# Antibody Fv design against surface composition regulator from Enterobacterales

Target sequence: MVNFEKLIIQYGDQYTDFAASTIAFMESQQKAINADEVTKNMPKEKRQFFKERLVHYRHIYRPQQ

Starting Fv, with VH and VL each numbered sequentially: VH: QVQLVQSGAEVKKPGSSVKVSCKASGYTFTDYYIHWVRQAPGQGLEWMGEILAFRGFTDYNQRFKGRVTITADESTSTAYMELSSLRSEDTAVYYCARGNLPNFQYLDIWGQGTLVTVSS VL: DIVMTQTPLSLSVTPGQPASISCRSSQSLEGFLGFSRVHWYLQKPGQSPQLLIYEASKRFSGVPDRFSGSGSGTDFTLKISRVEAEDVGVYYCMQKEIFTGTFGQGTKLEIK

The predicted pose of the binder on its target:
Amino acid sequence: MVNFEKLIIQYGDQYTDFAASTIAFMESQQKAINADEVTKNMPKEKRQFFKERLVHYRHIYRPQQ
Amino acid sequence: QVQLVQSGAEVKKPGSSVKVSCKASGYTFTDYYIHWVRQAPGQGLEWMGEILAFRGFTDYNQRFKGRVTITADESTSTAYMELSSLRSEDTAVYYCARGNLPNFQYLDIWGQGTLVTVSS
Amino acid sequence: DIVMTQTPLSLSVTPGQPASISCRSSQSLEGFLGFSRVHWYLQKPGQSPQLLIYEASKRFSGVPDRFSGSGSGTDFTLKISRVEAEDVGVYYCMQKEIFTGTFGQGTKLEIK
Repeated sequence: MVNFEKLIIQYGDQYTDFAASTIAFMESQQKAINADEVTKNMPKEKRQFFKERLVHYRHIYRPQQ
Repeated sequence: QVQLVQSGAEVKKPGSSVKVSCKASGYTFTDYYIHWVRQAPGQGLEWMGEILAFRGFTDYNQRFKGRVTITADESTSTAYMELSSLRSEDTAVYYCARGNLPNFQYLDIWGQGTLVTVSS
Repeated sequence: DIVMTQTPLSLSVTPGQPASISCRSSQSLEGFLGFSRVHWYLQKPGQSPQLLIYEASKRFSGVPDRFSGSGSGTDFTLKISRVEAEDVGVYYCMQKEIFTGTFGQGTKLEIK
């Protein structure tokens, strides 16, 4: 899938936020990305924060329909 | 309208510190990074660091190694850059600029610049 | 740190003629998930810099279509198809990945 897991472990919440922003942007560009699969591959303790930030960035990008 | 307004020009002596402010308006301050970029007279642009006011996430250009501190005050929508142990080489115009979302980091809105002059 | 090297550093162009500015990075700039993190700015005389091109090739809002950007990996180019008097100033490429950003040295464009 992606290298998010290693970088999130290494860099913590700042990188978790960056990942959420990147995924929301990919969704807005209609690129194939499975946010649920990415969430499952995250460290358990980061998943809630990631989901909250993902919702936040989805709102900013206003996914294209 | 989206704008960044910086504090006024400063004259400082070597060895002192300067703190430049950057007040943001027209957008949700915590959604975007604020970057700091300086330009010595007749020289090019130099990236100094960044902050995301949400949680205070910061990153700094290693060249400045602990001389620069970037902070943000959500209640006033203001970012600050403090440069310590000033030298004559720190004479420059200091800009703040808004990074468009964390993952793209392109600087879409710039402040007007703040001249900091360091002289004995 | 990633070094961005611009060529030429100075350019004198007759109005209506094309201009091309090159930016080369010291290492590949294949960004996270394939996004290019190279951006171009113009600083007109006496002004703050302004964004022209983001993600190597995307024109920022309000930028005339005579400006175009291209490139990937280590080699990036800004082109102006027909230079106008308002295009004078210093052009900077910038890379910004996850942490440290760096600018090129700048290219001063003047009108003959």

All structures and binding outcomes here are computed predictions, not measurements.

## Step 1: VH p.Asn103Pro and VL p.Leu33Phe

With VH p.Asn103Pro and VL p.Leu33Phe, predicted binding is stronger. In CDR-H3, VH Asn103 hydrogen bonds to target Ser21 and Tyr61. Proline gives up those bonds and rests against target Thr22 and Phe25, while neighboring VH Pro102 gains a backbone hydrogen bond to target Ser21.

In CDR-L1, VL Phe33 keeps leucine's contact with target Met26 and trades target Val2 and Thr22 for Met1 and Ile33. A stiffer loop or a larger hydrophobic side chain could help, but neither is tested alone. Both changes enter the parent sequence, the best design so far and the basis for each step.

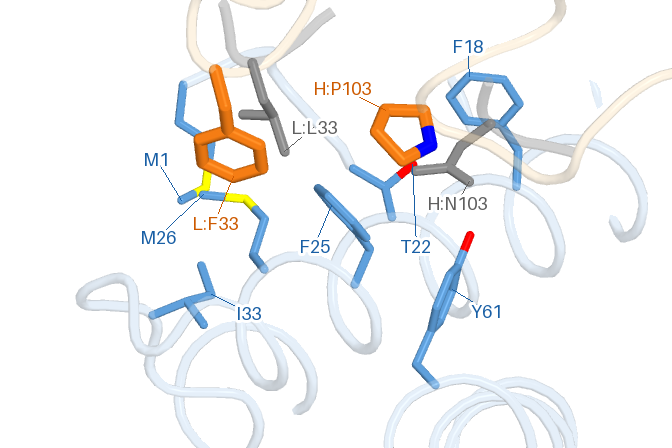
VH p.Asn103Pro and VL p.Leu33Phe near target Thr22, Phe25 and Met26, with old side chains in gray, new ones in orange and target residues in blue. Only one of the repeated predictions is pictured each time, with dashes for its possible hydrogen bonds; a bond that most other predictions lack is treated as absent in the text.

## Step 2: VH p.Phe57Trp and VL p.Gly31Asp

VH p.Phe57Trp and VL p.Gly31Asp together increase predicted affinity. In CDR-H2, tryptophan covers target Asp13, Gln14, Asp17 and Phe49, as phenylalanine does. A hydrogen bond to target Gln14 passes from the VH Thr58 backbone to VH Asp59. VL position 31 makes no lasting target contact either way. The broader ring may fit better, though an indirect effect of aspartate is also possible. Both changes are carried forward.

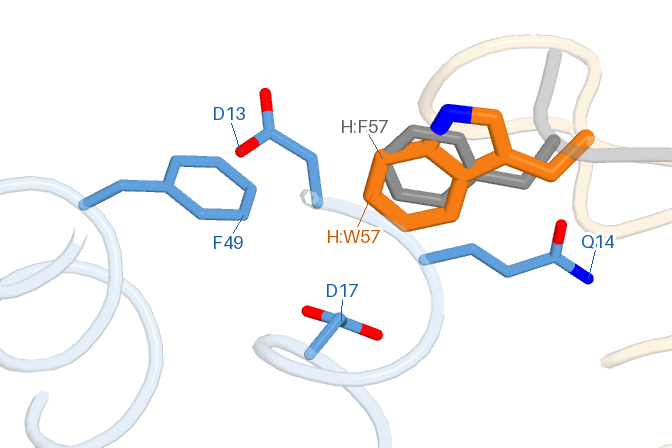
VH p.Phe57Trp beside target Asp13, Gln14, Asp17 and Phe49.

## Step 3: VH p.Phe54Tyr

VH p.Phe54Tyr leaves predicted binding about the same. This CDR-H2 ring stays against target Arg53 but loses target Phe49, and its new hydroxyl finds no hydrogen bond to the target. The parent sequence keeps phenylalanine.

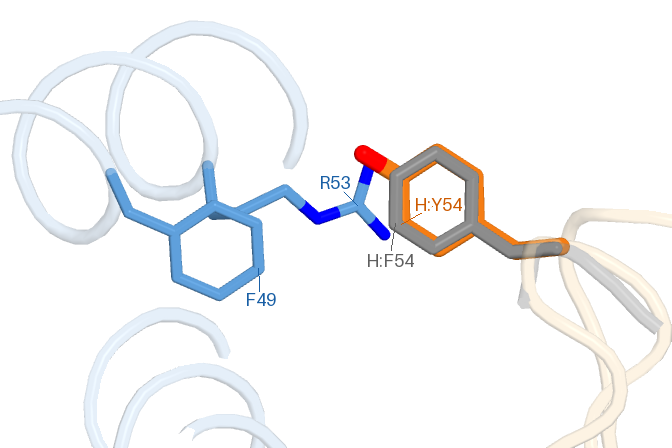
VH p.Phe54Tyr beside target Phe49 and Arg53.

## Step 4: VH p.Thr58Glu and VL p.Phe35Met

The pairing of VH p.Thr58Glu with VL p.Phe35Met is computed to be unfavorable. VL Phe35, in CDR-L1, lies against target Phe25 and Met26, whereas methionine holds no stable contact. Glutamate likewise loses the faint touch of VH Thr58 on target Gln14. Removing a flat ring from a hydrophobic patch is a plausible cause, although the effects are not separated. Neither change is kept.

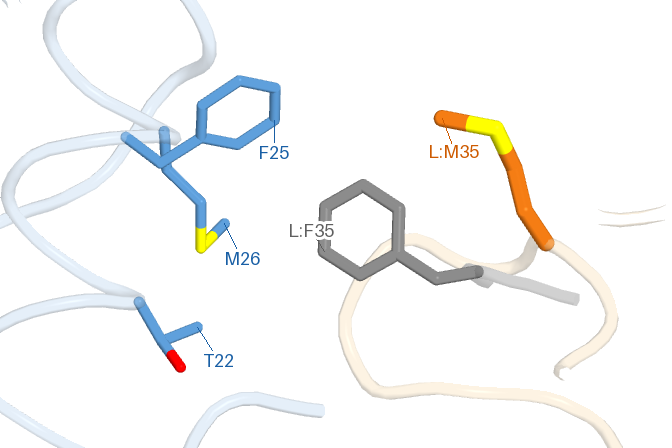
VL p.Phe35Met near target Thr22, Phe25 and Met26.

## Step 5: VH p.Pro102Tyr

VH p.Pro102Tyr makes predicted binding much weaker. Proline nestles against target Phe18 and Ser21, with backbone hydrogen bonds to target Ser21 and Tyr61. Tyrosine lies against target Phe25 and Tyr61 instead, and the Ser21 bond disappears. Proline's compact, constrained ring probably holds CDR-H3 in a shape that suits this helix, and it stays.

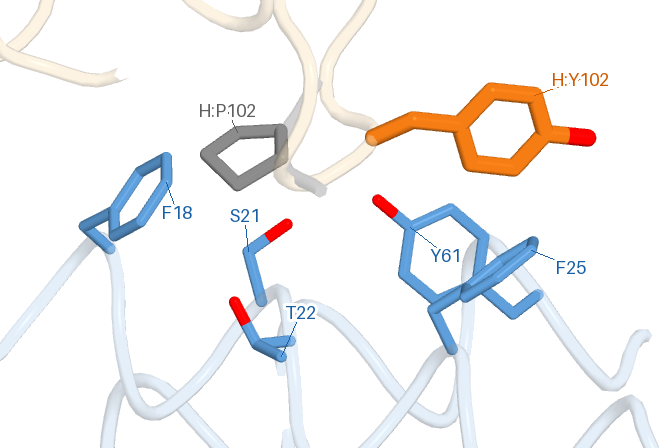
VH p.Pro102Tyr among target Phe18, Ser21, Phe25 and Tyr61.

## Step 6: VH p.Leu101Ala and VH p.Pro102Tyr

When VH p.Leu101Ala accompanies VH p.Pro102Tyr, predicted affinity decreases sharply. VH Leu101 reaches target Tyr57 and Ile60, while the short alanine meets only target Tyr61. VH Tyr102 again lacks the bond to target Ser21, and VH Asp59 loses its bond to target Gln14. A smaller neighbor does not rescue the tyrosine, and both changes are dropped.

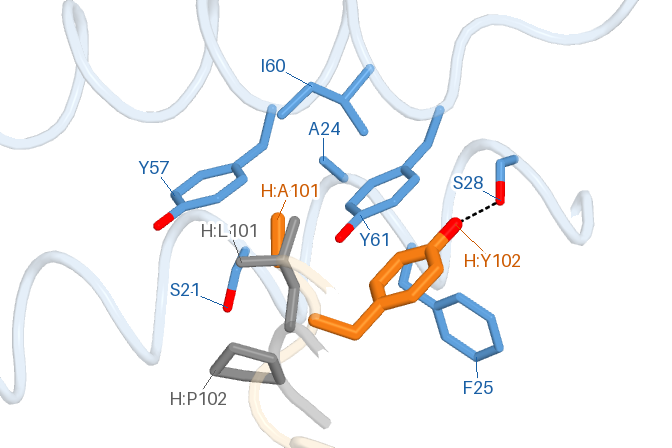
VH p.Leu101Ala and VH p.Pro102Tyr near target Ser21, Tyr57, Ile60 and Tyr61.

## Step 7: VH p.Leu52Lys and VH p.Trp57Tyr

Together, VH p.Leu52Lys and VH p.Trp57Tyr are computed to be roughly neutral. In CDR-H2, VH Leu52 only grazes target Asp17 and Tyr57. Lysine forms a salt bridge with the former and a hydrogen bond with the latter, but sits near the positive target Arg53. The smaller ring at VH position 57 loses target Asp17 and Phe49. Gains and costs may cancel, and the parent sequence stands.

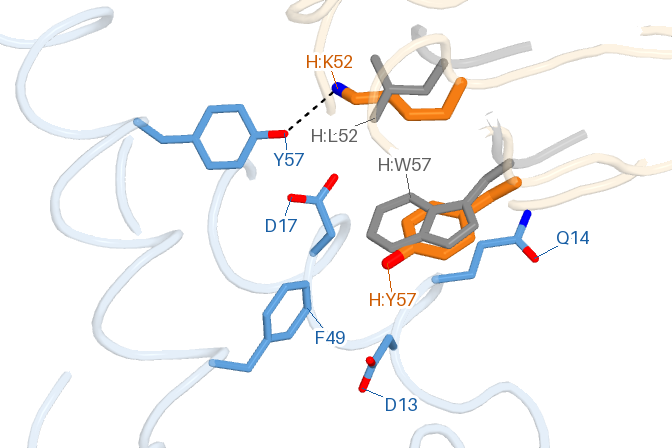
VH p.Leu52Lys and VH p.Trp57Tyr with target Asp13, Gln14, Asp17, Phe49 and Tyr57.

## Step 8: VH p.Leu52Ile and VH p.Pro102Leu

With VH p.Leu52Ile and VH p.Pro102Leu, predicted binding is weaker. VH Ile52 loses an already marginal contact. VH Leu102 merely brushes target Phe18, Ser21 and Tyr61, without proline's backbone hydrogen bonds. This suggests that hydrophobicity cannot replace proline's geometry, though isoleucine may share the cost. Neither is retained.

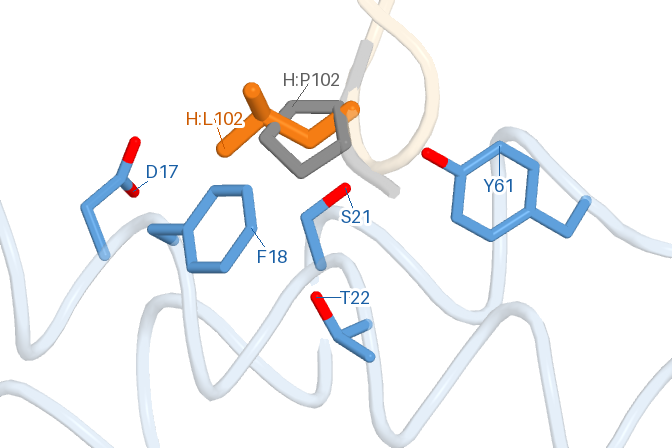
VH p.Pro102Leu near target Phe18, Ser21 and Tyr61.

## Step 9: VL p.Glu97Ser

After VL p.Glu97Ser, predicted affinity is essentially unchanged. Neither residue at this CDR-L3 position engages the target consistently, which may be why removing the charge matters little. Glutamate remains.

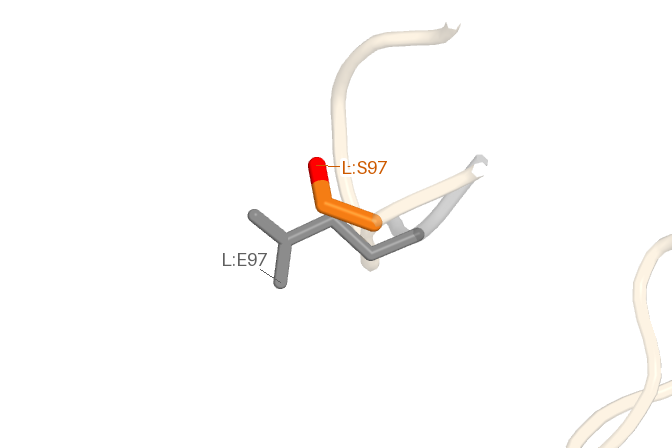
VL p.Glu97Ser, with no target residue close enough to draw.

## Step 10: VH p.Trp57Asn and VL p.Phe32His

Combining VH p.Trp57Asn with VL p.Phe32His is computed to be highly unfavorable. Asparagine only skims target Asp13 and Gln14, losing tryptophan's reach to target Asp17 and Phe49, and VH Asp59 no longer bonds to target Gln14. In CDR-L1, histidine meets target Val2, where phenylalanine lightly touches target Asn3. Lost aromatic coverage at VH position 57 is a likely cause, but histidine may contribute. Both changes are discarded.

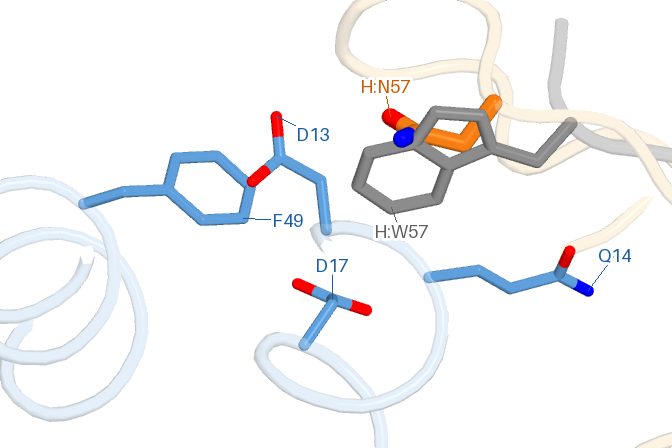
VH p.Trp57Asn beside target Asp13, Gln14, Asp17 and Phe49.

## Step 11: VH p.Gln105Trp and VL p.Phe32Leu

VH p.Gln105Trp with VL p.Phe32Leu decreases predicted affinity. In CDR-H3, tryptophan turns glutamine's glancing contact with target Phe18 into a closer one. VL Leu32 grazes target Val2, Leu7 and Tyr15 in place of Asn3. These contacts do not explain the decrease, and the pair is not kept.

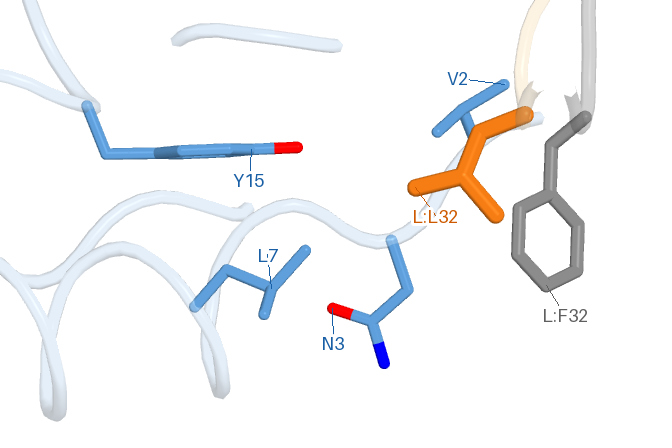
VL p.Phe32Leu near target Val2, Asn3, Leu7 and Tyr15.

## Step 12: VH p.Pro102Tyr and VL p.Ile98Leu

Pairing VH p.Pro102Tyr with VL p.Ile98Leu gives weaker predicted binding. In CDR-L3, leucine preserves isoleucine's contacts with target Tyr15 and Phe18. VH Tyr102 now stays against target Phe18 and Ser21 but still lacks the backbone bond to that serine, and VH Pro103 loses target Thr22. Every replacement of VH Pro102 so far loses this bond, suggesting that backbone placement matters. The parent sequence is unchanged.

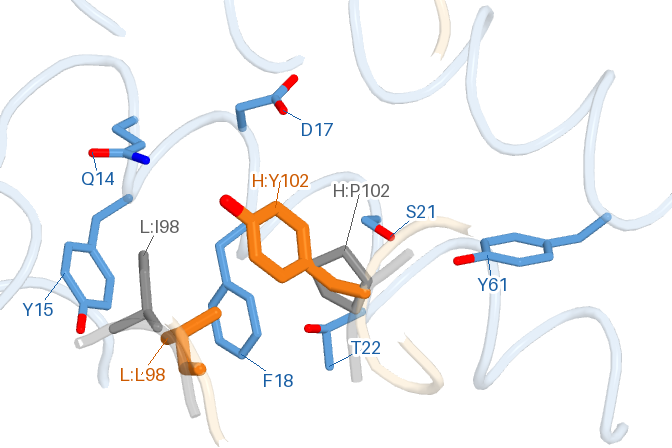
VH p.Pro102Tyr and VL p.Ile98Leu with target Tyr15, Phe18, Ser21 and Tyr61.

## Step 13: VL p.Ile98Pro

VL p.Ile98Pro is computed to be favorable. Proline keeps the contact with target Phe18 and gives up target Tyr15. Elsewhere, VH Gln105 settles against target Phe18, while target Gln14 gains contact with VL Phe99 and a hydrogen bond from VH Tyr33. Those Gln14 gains also occur in step 12, so they do not guarantee improvement. Proline may steady CDR-L3 in a helpful shape, and it joins the parent sequence.

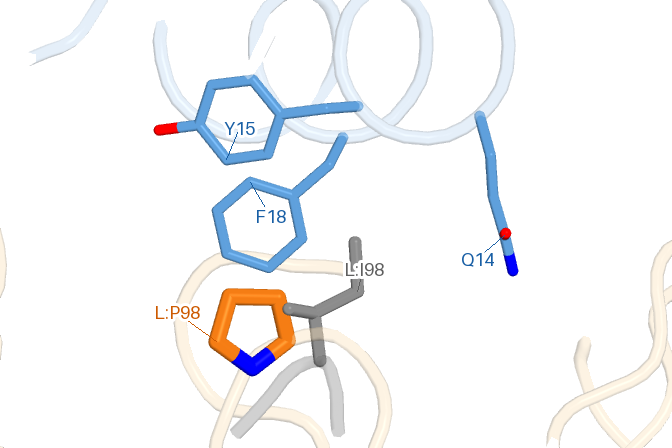
VL p.Ile98Pro beside target Gln14, Tyr15 and Phe18.

## Step 14: VH p.Leu52Lys and VH p.Phe54Tyr

VH p.Leu52Lys plus VH p.Phe54Tyr makes little difference to predicted binding. Lysine again replaces a faint contact with a salt bridge to target Asp17 and a hydrogen bond to target Tyr57. Repulsion from target Arg53, or the cost of shedding water, may offset these. VH Tyr54 keeps phenylalanine's contacts with target Phe49 and Arg53. Neither change is adopted.

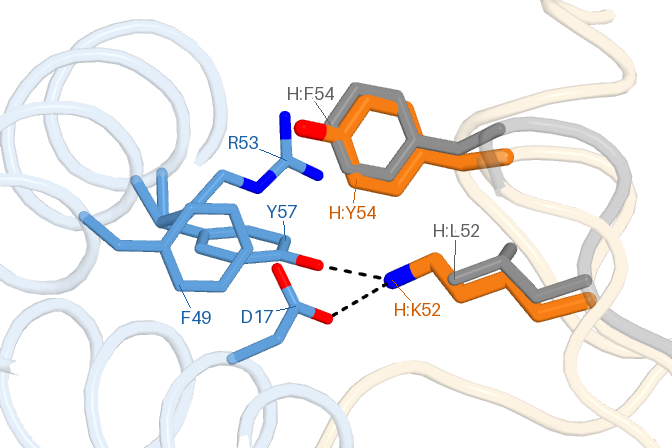
VH p.Leu52Lys and VH p.Phe54Tyr near target Asp17, Phe49, Arg53 and Tyr57.

## Step 15: VH p.Tyr33Val and VH p.Pro103Met

With VH p.Tyr33Val and VH p.Pro103Met, predicted affinity decreases. In CDR-H1, valine cannot supply tyrosine's hydrogen bond to target Gln14. Methionine retains target Thr22 and Phe25 and makes its own backbone bond to target Ser21, but VH Pro102 loses its bond to that serine. Either the missing tyrosine or a looser CDR-H3 could be responsible. Both changes are set aside.

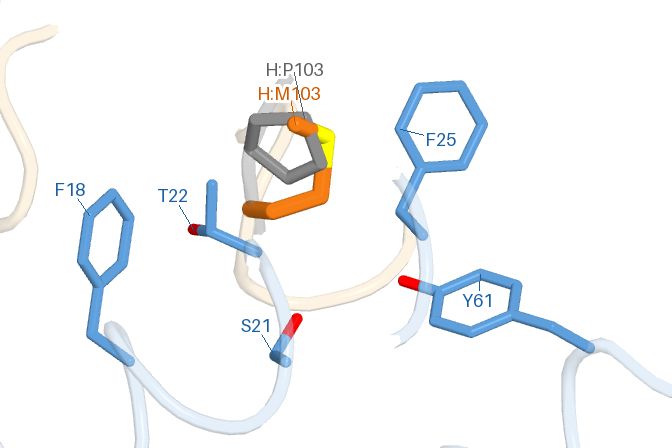
VH p.Pro103Met among target Phe18, Ser21, Thr22 and Phe25.

## Step 16: VH p.Phe54Tyr

Made alone on the current parent sequence, VH p.Phe54Tyr leaves predicted affinity about level. Either ring lies against target Phe49 and Arg53, so the hydroxyl appears to add little. VL Pro98 gains contact with target Tyr15 without evident benefit. The change is not kept.

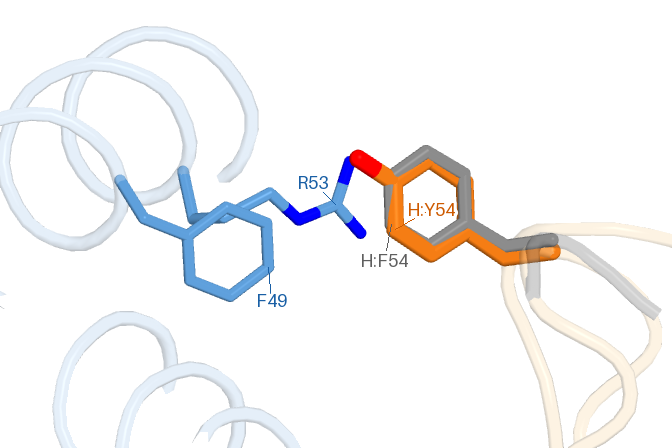
VH p.Phe54Tyr next to target Phe49 and Arg53.

## Final design

The best design carries VH p.Phe57Trp, VH p.Asn103Pro, VL p.Gly31Asp, VL p.Leu33Phe and VL p.Ile98Pro. Its predicted binding is much stronger than that of the starting Fv, and its interface is modelled with confidence.

Final sequence: VH: QVQLVQSGAEVKKPGSSVKVSCKASGYTFTDYYIHWVRQAPGQGLEWMGEILAFRGWTDYNQRFKGRVTITADESTSTAYMELSSLRSEDTAVYYCARGNLPPFQYLDIWGQGTLVTVSS VL: DIVMTQTPLSLSVTPGQPASISCRSSQSLEDFFGFSRVHWYLQKPGQSPQLLIYEASKRFSGVPDRFSGSGSGTDFTLKISRVEAEDVGVYYCMQKEPFTGTFGQGTKLEIK

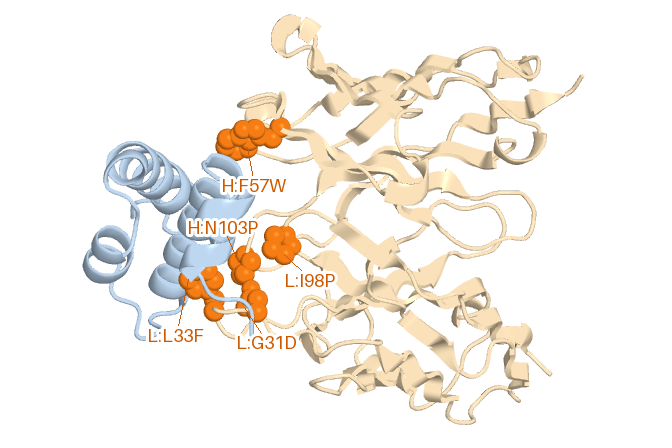
The final complex, with the target in pale blue, the Fv in pale orange and side chains that differ from the start as orange spheres.

## What the target wants from a binder

The predictions favor compact, constrained residues around target Phe18, Ser21, Thr22 and Phe25. Single changes support VH Pro102, with its backbone hydrogen bonds, and VL Pro98. The evidence for VH Pro103 comes only from paired changes.

They also favor hydrophobic cover around this center, though mostly on paired evidence. VH Trp57 spans target Asp13, Gln14, Asp17 and Phe49. VL Phe33 and VL Phe35 cover the patch around target Thr22 and Met26, and VH Leu101 meets target Tyr57, Ile60 and Tyr61. Among the polar contacts, VH Tyr33 and VH Asp59 hydrogen bond to target Gln14, and VH Arg55, never varied, forms a salt bridge with target Asp13.

VH Tyr54, VL Ser97 and the pairs containing VH Lys52 are tolerated without predicted gain. The predictions argue most firmly against replacing VH Pro102, and more tentatively against removing the rings at VH positions 33 and 57 or VL positions 32 and 35.